Shaping a minibinder against the methyltransferase TrmJ

The surface our binder covers is a patch of helices and loops on TrmJ, a tRNA (cytidine/uridine-2'-O-)-methyltransferase from Betaproteobacteria. Leucines and phenylalanines make much of it oily, while arginines, a lysine and glutamates add charge. The binder, 74 residues long, meets it mainly with its second and third helices. All the structures and binding outcomes here are computed, and none comes from an experiment.

The target sequence is MSADLLSRIRVVLSRTSHPGNIGAAARAMKTMGMVSLYLVDPKKPPDAEAEARASGGLDVLRGARVCASLAEALQGTVYALAVSARRRELAYVSADARSAAQLLLAAAQEGEVALVFGSEKSGLTNEEILQCGAVAHIPADPGYSSLNLAAAVQVLAYEARLAALGAQPLPAAELAPARHEDVENFYVHLEQSLLASGFLNPANPKRLLPRLRRLFGRARLEQDEVNILRGMLNSFDKNT

Our starting design is GRRAAYRKLREMRRYLQEVAPYLSDDDFYELSGLLDYLQDALDEEPDPYNEPFYDFVIGFLGMIEVAIQILLSR

Backbone model:
């Protein structure tokens, strides 16, 4: 049961600068029973240093999937959790690492999920965070809160393992959660309808689209709900 | 029309207040912000006979109502 849930978690490293950190992250994953590593647009491919630092996690490193975009890495997932130290742009679900791991593992009972880490220098962009359902932070010392990427992976992997070991079976869901790509297609359709109606002014968007993403992101849309909402948009399009 | 759009907005504000105890603070904040955005859009539309605009606003308020129902079911 816990090994099965942990295998549904994709660890996604976005725009990692140093291959050694990828290797160290793979090792951290292996120690906690996580196996699925995704690399989004890494600055350099894994190399001999990455392999050396992976140690007993070399199989995790060698099985890594390289993706051109976060959207590709999130294809087929039903939930994504961003890991970020940034607090100013986080107006929706935000939780410490322990609480966030509970959210992640609850979603993992319903399908594949992702745990998303940004680059060493910049972290995740606002655009990347908006593709995720919640933001986790590690409550570090405010006097020195900069964690190495692999250390952050280790903390979240440990918390995910604890959550998996304590997990209880959820009641069978009545409706399937929507896949990431189906929710993203809804947002594309929504934007098109807003632009066509004149309601959204691209010269002065007034943060409408980010607000809608936060709202629907917290709703955790089911596939039938996406279908209903897109049907409503189709109706608006025909009447305009 | 314009009158119907403003009426629907007022109804949605009332509904949001009625269900506020059952929503998280974050959900209430975001929903309130959306209704404020729609209020501003209605107030800024200069043509009171722009029926496609008002029909879209009414439809969009319907989508917000669906969003509220989804959040309450969680």
């Amino acid at each position: 049961m816990s090994a099965d849930l942990l295998s549904r978690i994709r660890v996604v490293l976005s725009r990692t600068s140093h291959p050694g950190n990828i290797g160290a992250a793979a090792r951290a994953m292996k120690t906690m029973g996580m196996v699925s590593l995704y690399l989004v647009d890494p600055k350099k491919p894994p190399d001999a240093e990455a392999e050396a630092r992976a140690s007993g996690g070399l199989d995790v490193l060698r099985g890594a999937r390289v993706c051109a975009s976060l959207a590709e890495a999130l294809q087929g997932t039903v939930y994504a959790l961003a890991v970020s130290a940034r607090r100013r742009e986080l107006a929706y679900v935000s939780a410490d690492a322990r609480s966030a791991a509970q959210l992640l593992l609850a979603a993992a009972q319903e399908g594949e999920v992702a745990l998303v880490f940004g680059s060493e220098k910049s972290g995740l962009t606002n655009e990347e965070i908006l593709q995720c359902g919640a933001v986790a932070h590690i409550p570090a010392d405010p006097g020195y809160s900069s964690l190495n990427l692999a250390a952050a992976v280790q903390v979240l992997a440990y918390e995910a393992r604890l959550a998996a070991l304590g997990a209880q079976p959820l009641p069978a869901a009545e409706l399937a959660p929507a896949r990431h790509e189906d929710v993203e297609n809804f947002y594309v359709h929504l934007e098109q309808s807003l632009l066509a109606s004149g309601f959204l002014n691209p010269a002065n968007p007034k943060r409408l689209l980010p607000r809608l993403r936060r709202l629907f992101g917290r709703a955790r849309l089911e596939q039938d709900e996406v279908n209903i909402l897109r049907g409503m948009l189709n109706s608006f399009d025909k009447n305009t | 029309g314009r009158r119907a759009a403003y009426r629907k907005l007022r109804e949605m504000r009332r509904y949001l207040q009625e269900v506020a105890p059952y929503l998280s603070d974050d959900d209430f904040y975001e929903l309130s912000g959306l209704l404020d955005y729609l209020q501003d859009a209605l107030d800024e539309e200069p043509d009171p006979y722009n029926e496609p605009f008002y029909d879209f606003v009414i439809g969009f308020l319907g989508m917000i109502e669906v969003a509220i129902q989804i959040l309450l079911s969680r």

In trial 1, M63I ranks about the same as the start, so we keep methionine. From the third helix, it reaches the target's F186, L229, M232, L233 and F236. Isoleucine loses F186 but holds the rest, which suggests that this hydrophobic pocket tolerates a shorter oily side chain.

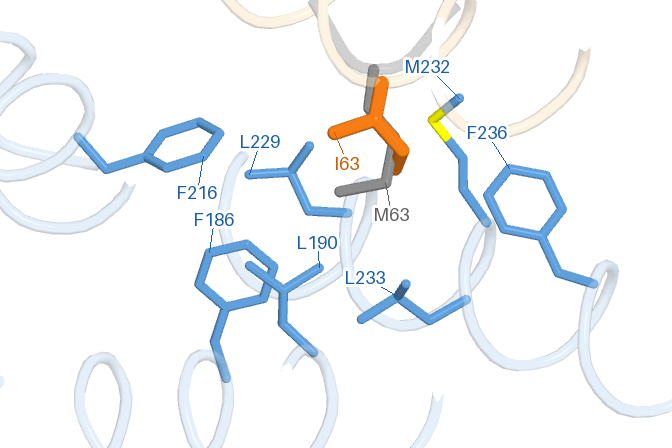
M63I near the target's F186, L229 and F236, with the old side chain gray, the new one orange and target residues blue. Only one of the repeated predictions is pictured each time, with dashes for its possible hydrogen bonds; some don't hold up in repeat predictions, and the text doesn't count them.

Trial 2 pairs G33S with I70Y, and it ranks worse. Position 33, in the second helix, only grazes the target's R211 either way. In the third helix, I70 rests against the target's E225. Tyrosine adds L221 and L229, but the binder's V66 loses L229. The ring may disturb its neighbor, though we cannot separate the two mutations.

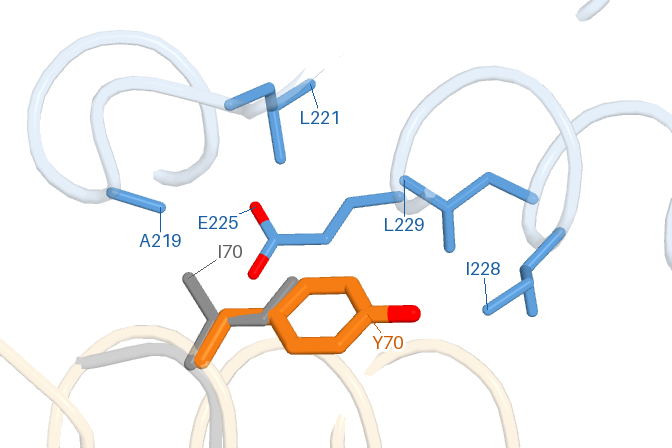
I70Y beside the target's L221, E225 and L229.

R74W, in trial 3, also ranks worse. R74, at the binder's tail, hydrogen-bonds to the target's backbone at A219 and R220 and forms salt bridges with E222 and E225. Tryptophan cannot be placed reliably, and it has no positive charge to offer those glutamates.

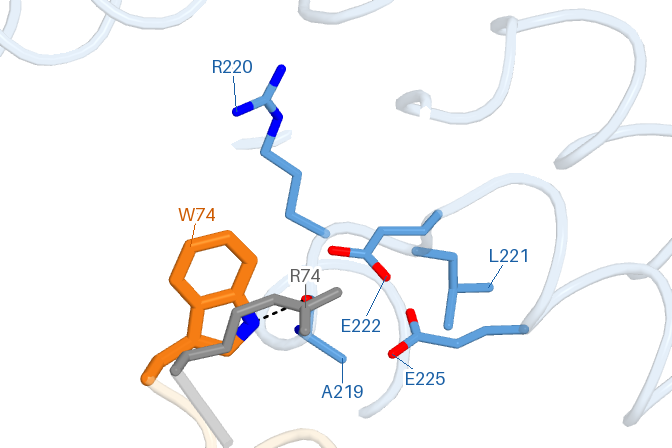
R74W near the target's A219, R220, E222 and E225.

Trial 4 makes R74N, which ranks worse than the start. Asparagine keeps the hydrogen bond to the target's A219 but gives up R220 and the salt bridges. Polarity alone seems a poor substitute for arginine's reach and charge.

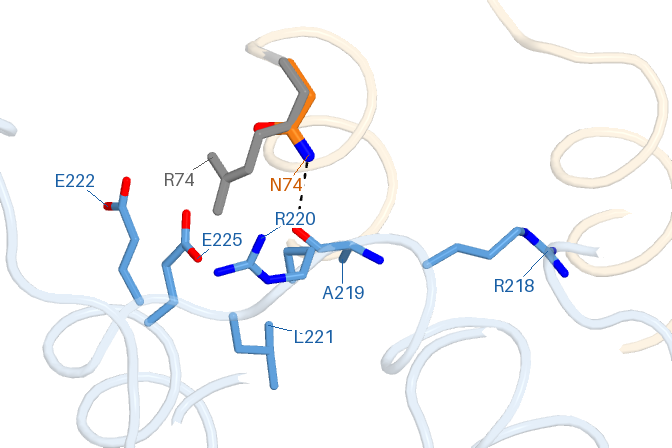
R74N with the target's A219, R220, E222 and E225.

With I70V in trial 5, the design ranks worse. The smaller valine still touches the target's E225 and even adds A219, so the contacts do not explain the drop.

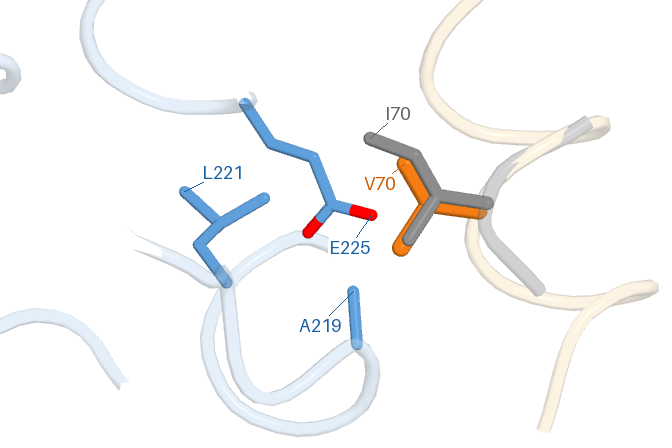
I70V beside the target's A219, L221 and E225.

Trial 6 combines G62W and R74Q and ranks worse. G62, in the third helix, only skims the target's M232, and the placement of both new side chains is uncertain. Losing arginine's salt bridges is a plausible cause, but tryptophan may contribute.

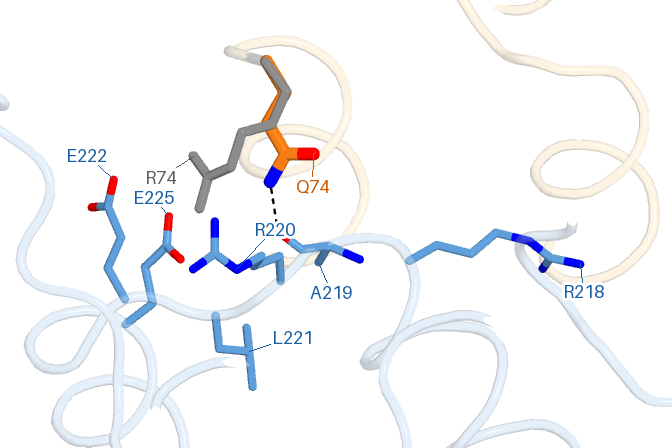
R74Q near the target's A219, R220, E222 and E225.

In trial 7, E44H with I70L ranks worse. E44, in the second helix, pairs with the target's positively charged K206, whereas histidine finds no lasting partner. Leucine at 70 touches the target's A219 as well as E225. Elsewhere, the binder's F53, V66 and R74 lose packing against F199, L229 and E222, respectively. Either mutation could be responsible, and the start remains the best design so far.

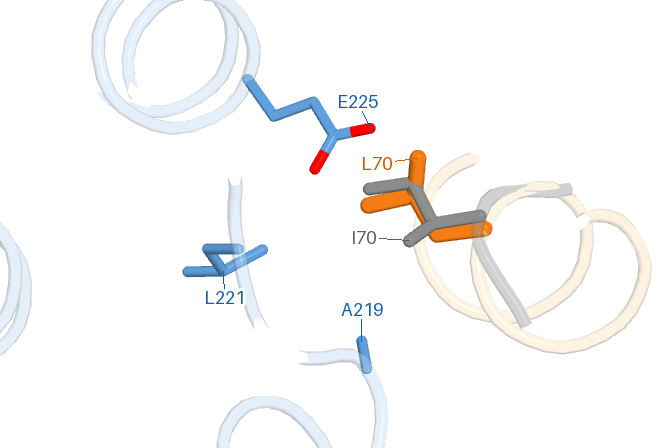
I70L beside the target's A219, L221 and E225.

Trial 8 combines M63L and A67L, and it ranks far better. Leucine at 63 trades the target's F186 and M232 for F216 while keeping L229, L233 and F236. One helical turn along, A67 touches only the target's F216, and leucine extends to L215. The binder's E30 also gains L215, and I70 gains L221. The leucines probably fill this oily surface more snugly, though neither can take the credit alone. We carry both forward.

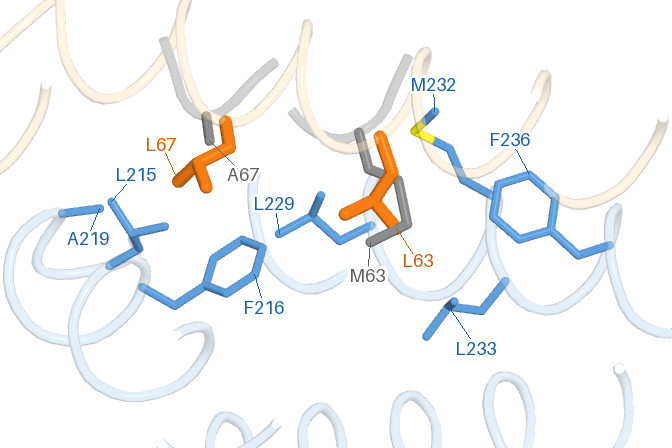
M63L and A67L among the target's L215, F216, L229, L233 and F236.

E30D, in trial 9, ranks better than that double mutant. From the second helix, glutamate forms salt bridges with the target's R211 and R214 and touches L215. Aspartate keeps these, lies against R211 and adds a bridge to R218. The binder's D26 also picks up packing and a backbone hydrogen bond with R218. The charge is unchanged, so the shorter acid apparently fits this arginine cluster better. D30 joins the best design so far.

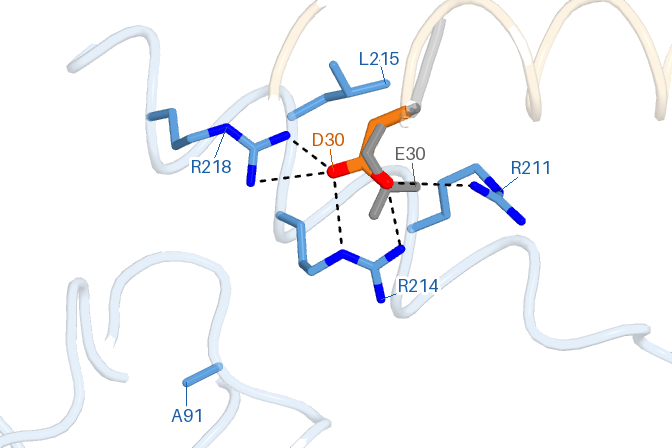
E30D among the target's R211, R214, L215 and R218.

Trial 10 brings F56L together with R74Q and ranks far worse. In the third helix, F56 spreads its ring across the target's S193, L194, S197, F199 and F236. Leucine lets go of S193 and L194 and picks up T240. Glutamine at 74 retains only the hydrogen bond to the target's A219. Both losses may matter.

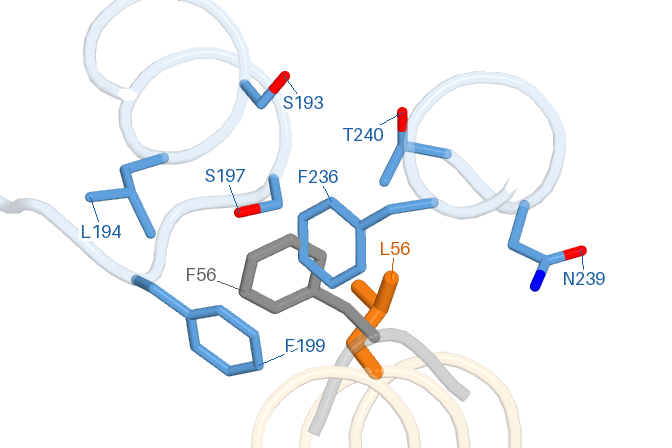
F56L near the target's S193, L194, F199, F236 and T240.

D27L with F56L, in trial 11, likewise ranks far worse. Leucine at 56 again misses the target's S193 and L194. In the second helix, leucine at 27 replaces a salt bridge to the target's R218 with simple packing. The binder's D26 loses its hold on R218 too, and D30 no longer lies against R211. The cost may come from both the charged and the oily sites.

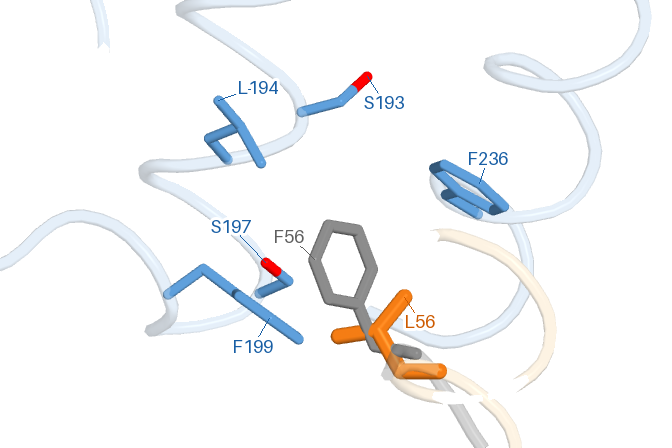
F56L with the target's S193, L194, S197, F199 and F236.

For trial 12, the mutations are F56L and R74Y, and the design ranks far worse. Tyrosine preserves the hydrogen bonds to the target's A219 and R220 but not the salt bridges. Leucine at 56 sheds the same contacts as before, and the binder's L63 loses the target's L229. F56L is common to these large drops, which makes it a suspect, but none of them isolates it.

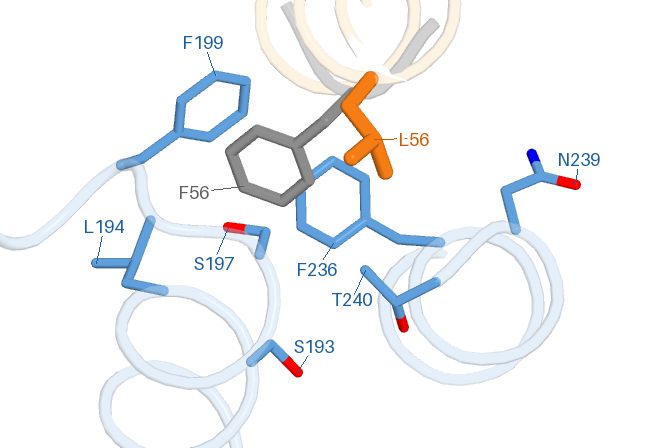
F56L beside the target's L194, S197, F199, F236 and T240.

Trial 13 makes A41W, and the ranking is essentially unchanged. Alanine, in the second helix, touches the target's F199, and tryptophan extends over S197 and G198 as well. Meanwhile the binder's E44 loses its bridge to K206, F56 loses L194 and V57 loses F199. Gains and losses may cancel, and we keep alanine.

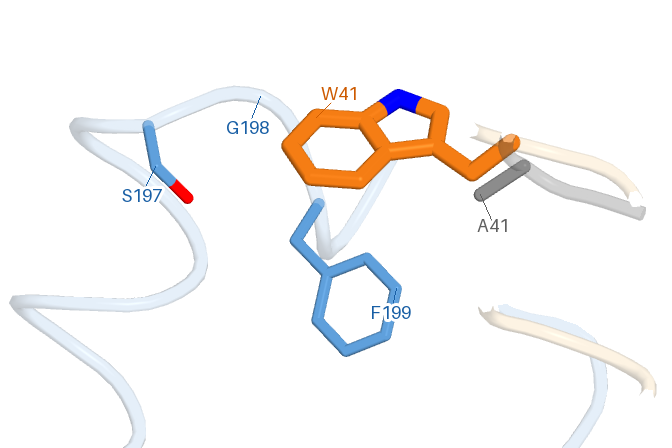
A41W beside the target's S197, G198 and F199.

F56S, in trial 14, ranks worse. Serine only brushes the target's S197 and T240, giving up the ring's broad coverage, and the binder's R74 loses packing against E222. This single mutation supports the inference that position 56 needs a large hydrophobic side chain.

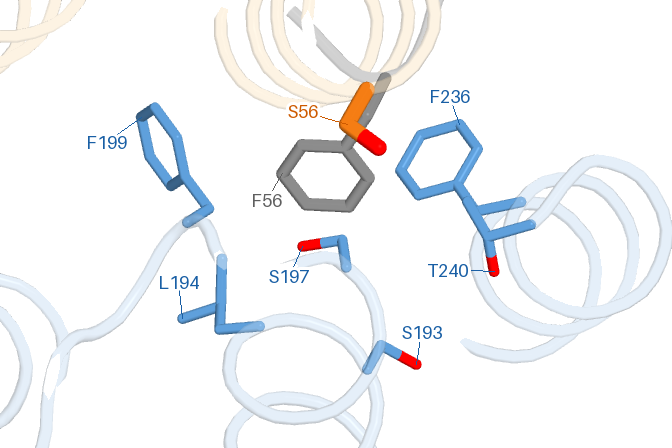
F56S near the target's L194, S197, F199, F236 and T240.

In trial 15, F53L ranks about level with the best design so far and is not kept. Either side chain at this third-helix position makes only glancing contact with the target's F199, which may explain the indifference, although the binder's V57 and F60 both lose touch with F199.

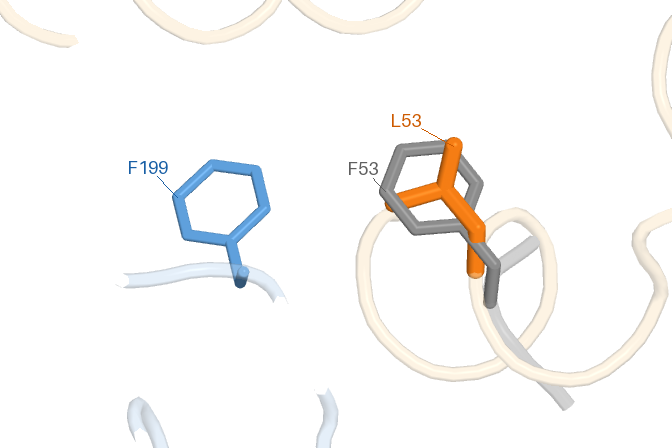
F53L beside the target's F199.

Trial 16 makes L38T, which ranks better and is kept. Leucine and the smaller, more polar threonine both meet the target's F199 from the second helix. The binder's F53 now settles against F199, while R74 loses packing against E222. Threonine may leave its neighbors more room around the ring, but the contacts give no clear explanation.

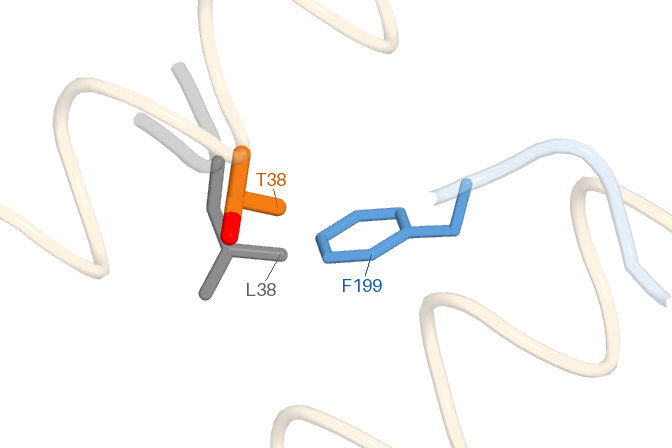
L38T beside the target's F199.

The best design overall therefore carries E30D, L38T, M63L and A67L. It ranks far better than the start, and its interface is predicted with confidence.

Its sequence is GRRAAYRKLREMRRYLQEVAPYLSDDDFYDLSGLLDYTQDALDEEPDPYNEPFYDFVIGFLGLIEVLIQILLSR

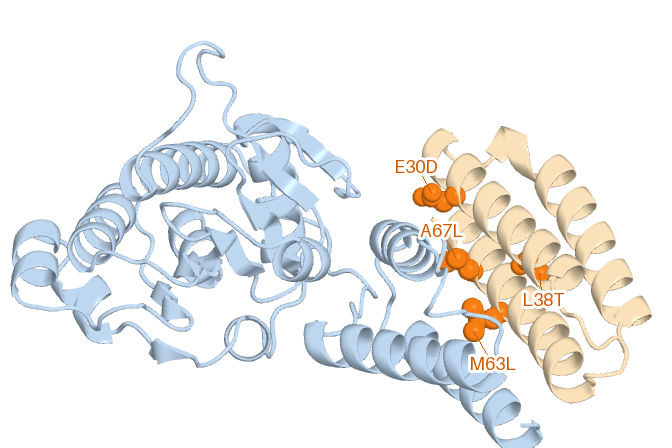
The final complex, with the target pale blue, the binder pale orange and the side chains from E30D, L38T, M63L and A67L as orange spheres.

So what does this target want from a binder? The predictions favor a hydrophobic center, with leucines together at binder positions 63 and 67 around the target's F216, and phenylalanine at 56 spanning L194, F199 and F236. The binder's L31, L34, Y37 and F60 add to that surface, although no trial varies them. Threonine is preferred to leucine at 38, and isoleucine to valine at 70.

Around that center, the predictions favor complementary charges: aspartates at binder positions 27 and 30 for the target's R211, R214 and R218, and arginine at 74 for the loop backbone and E225. They argue against shrinking the side chain at 56 or removing the charge at 74, and they show no reward for extra bulk at 41, where new contacts come at the expense of existing ones.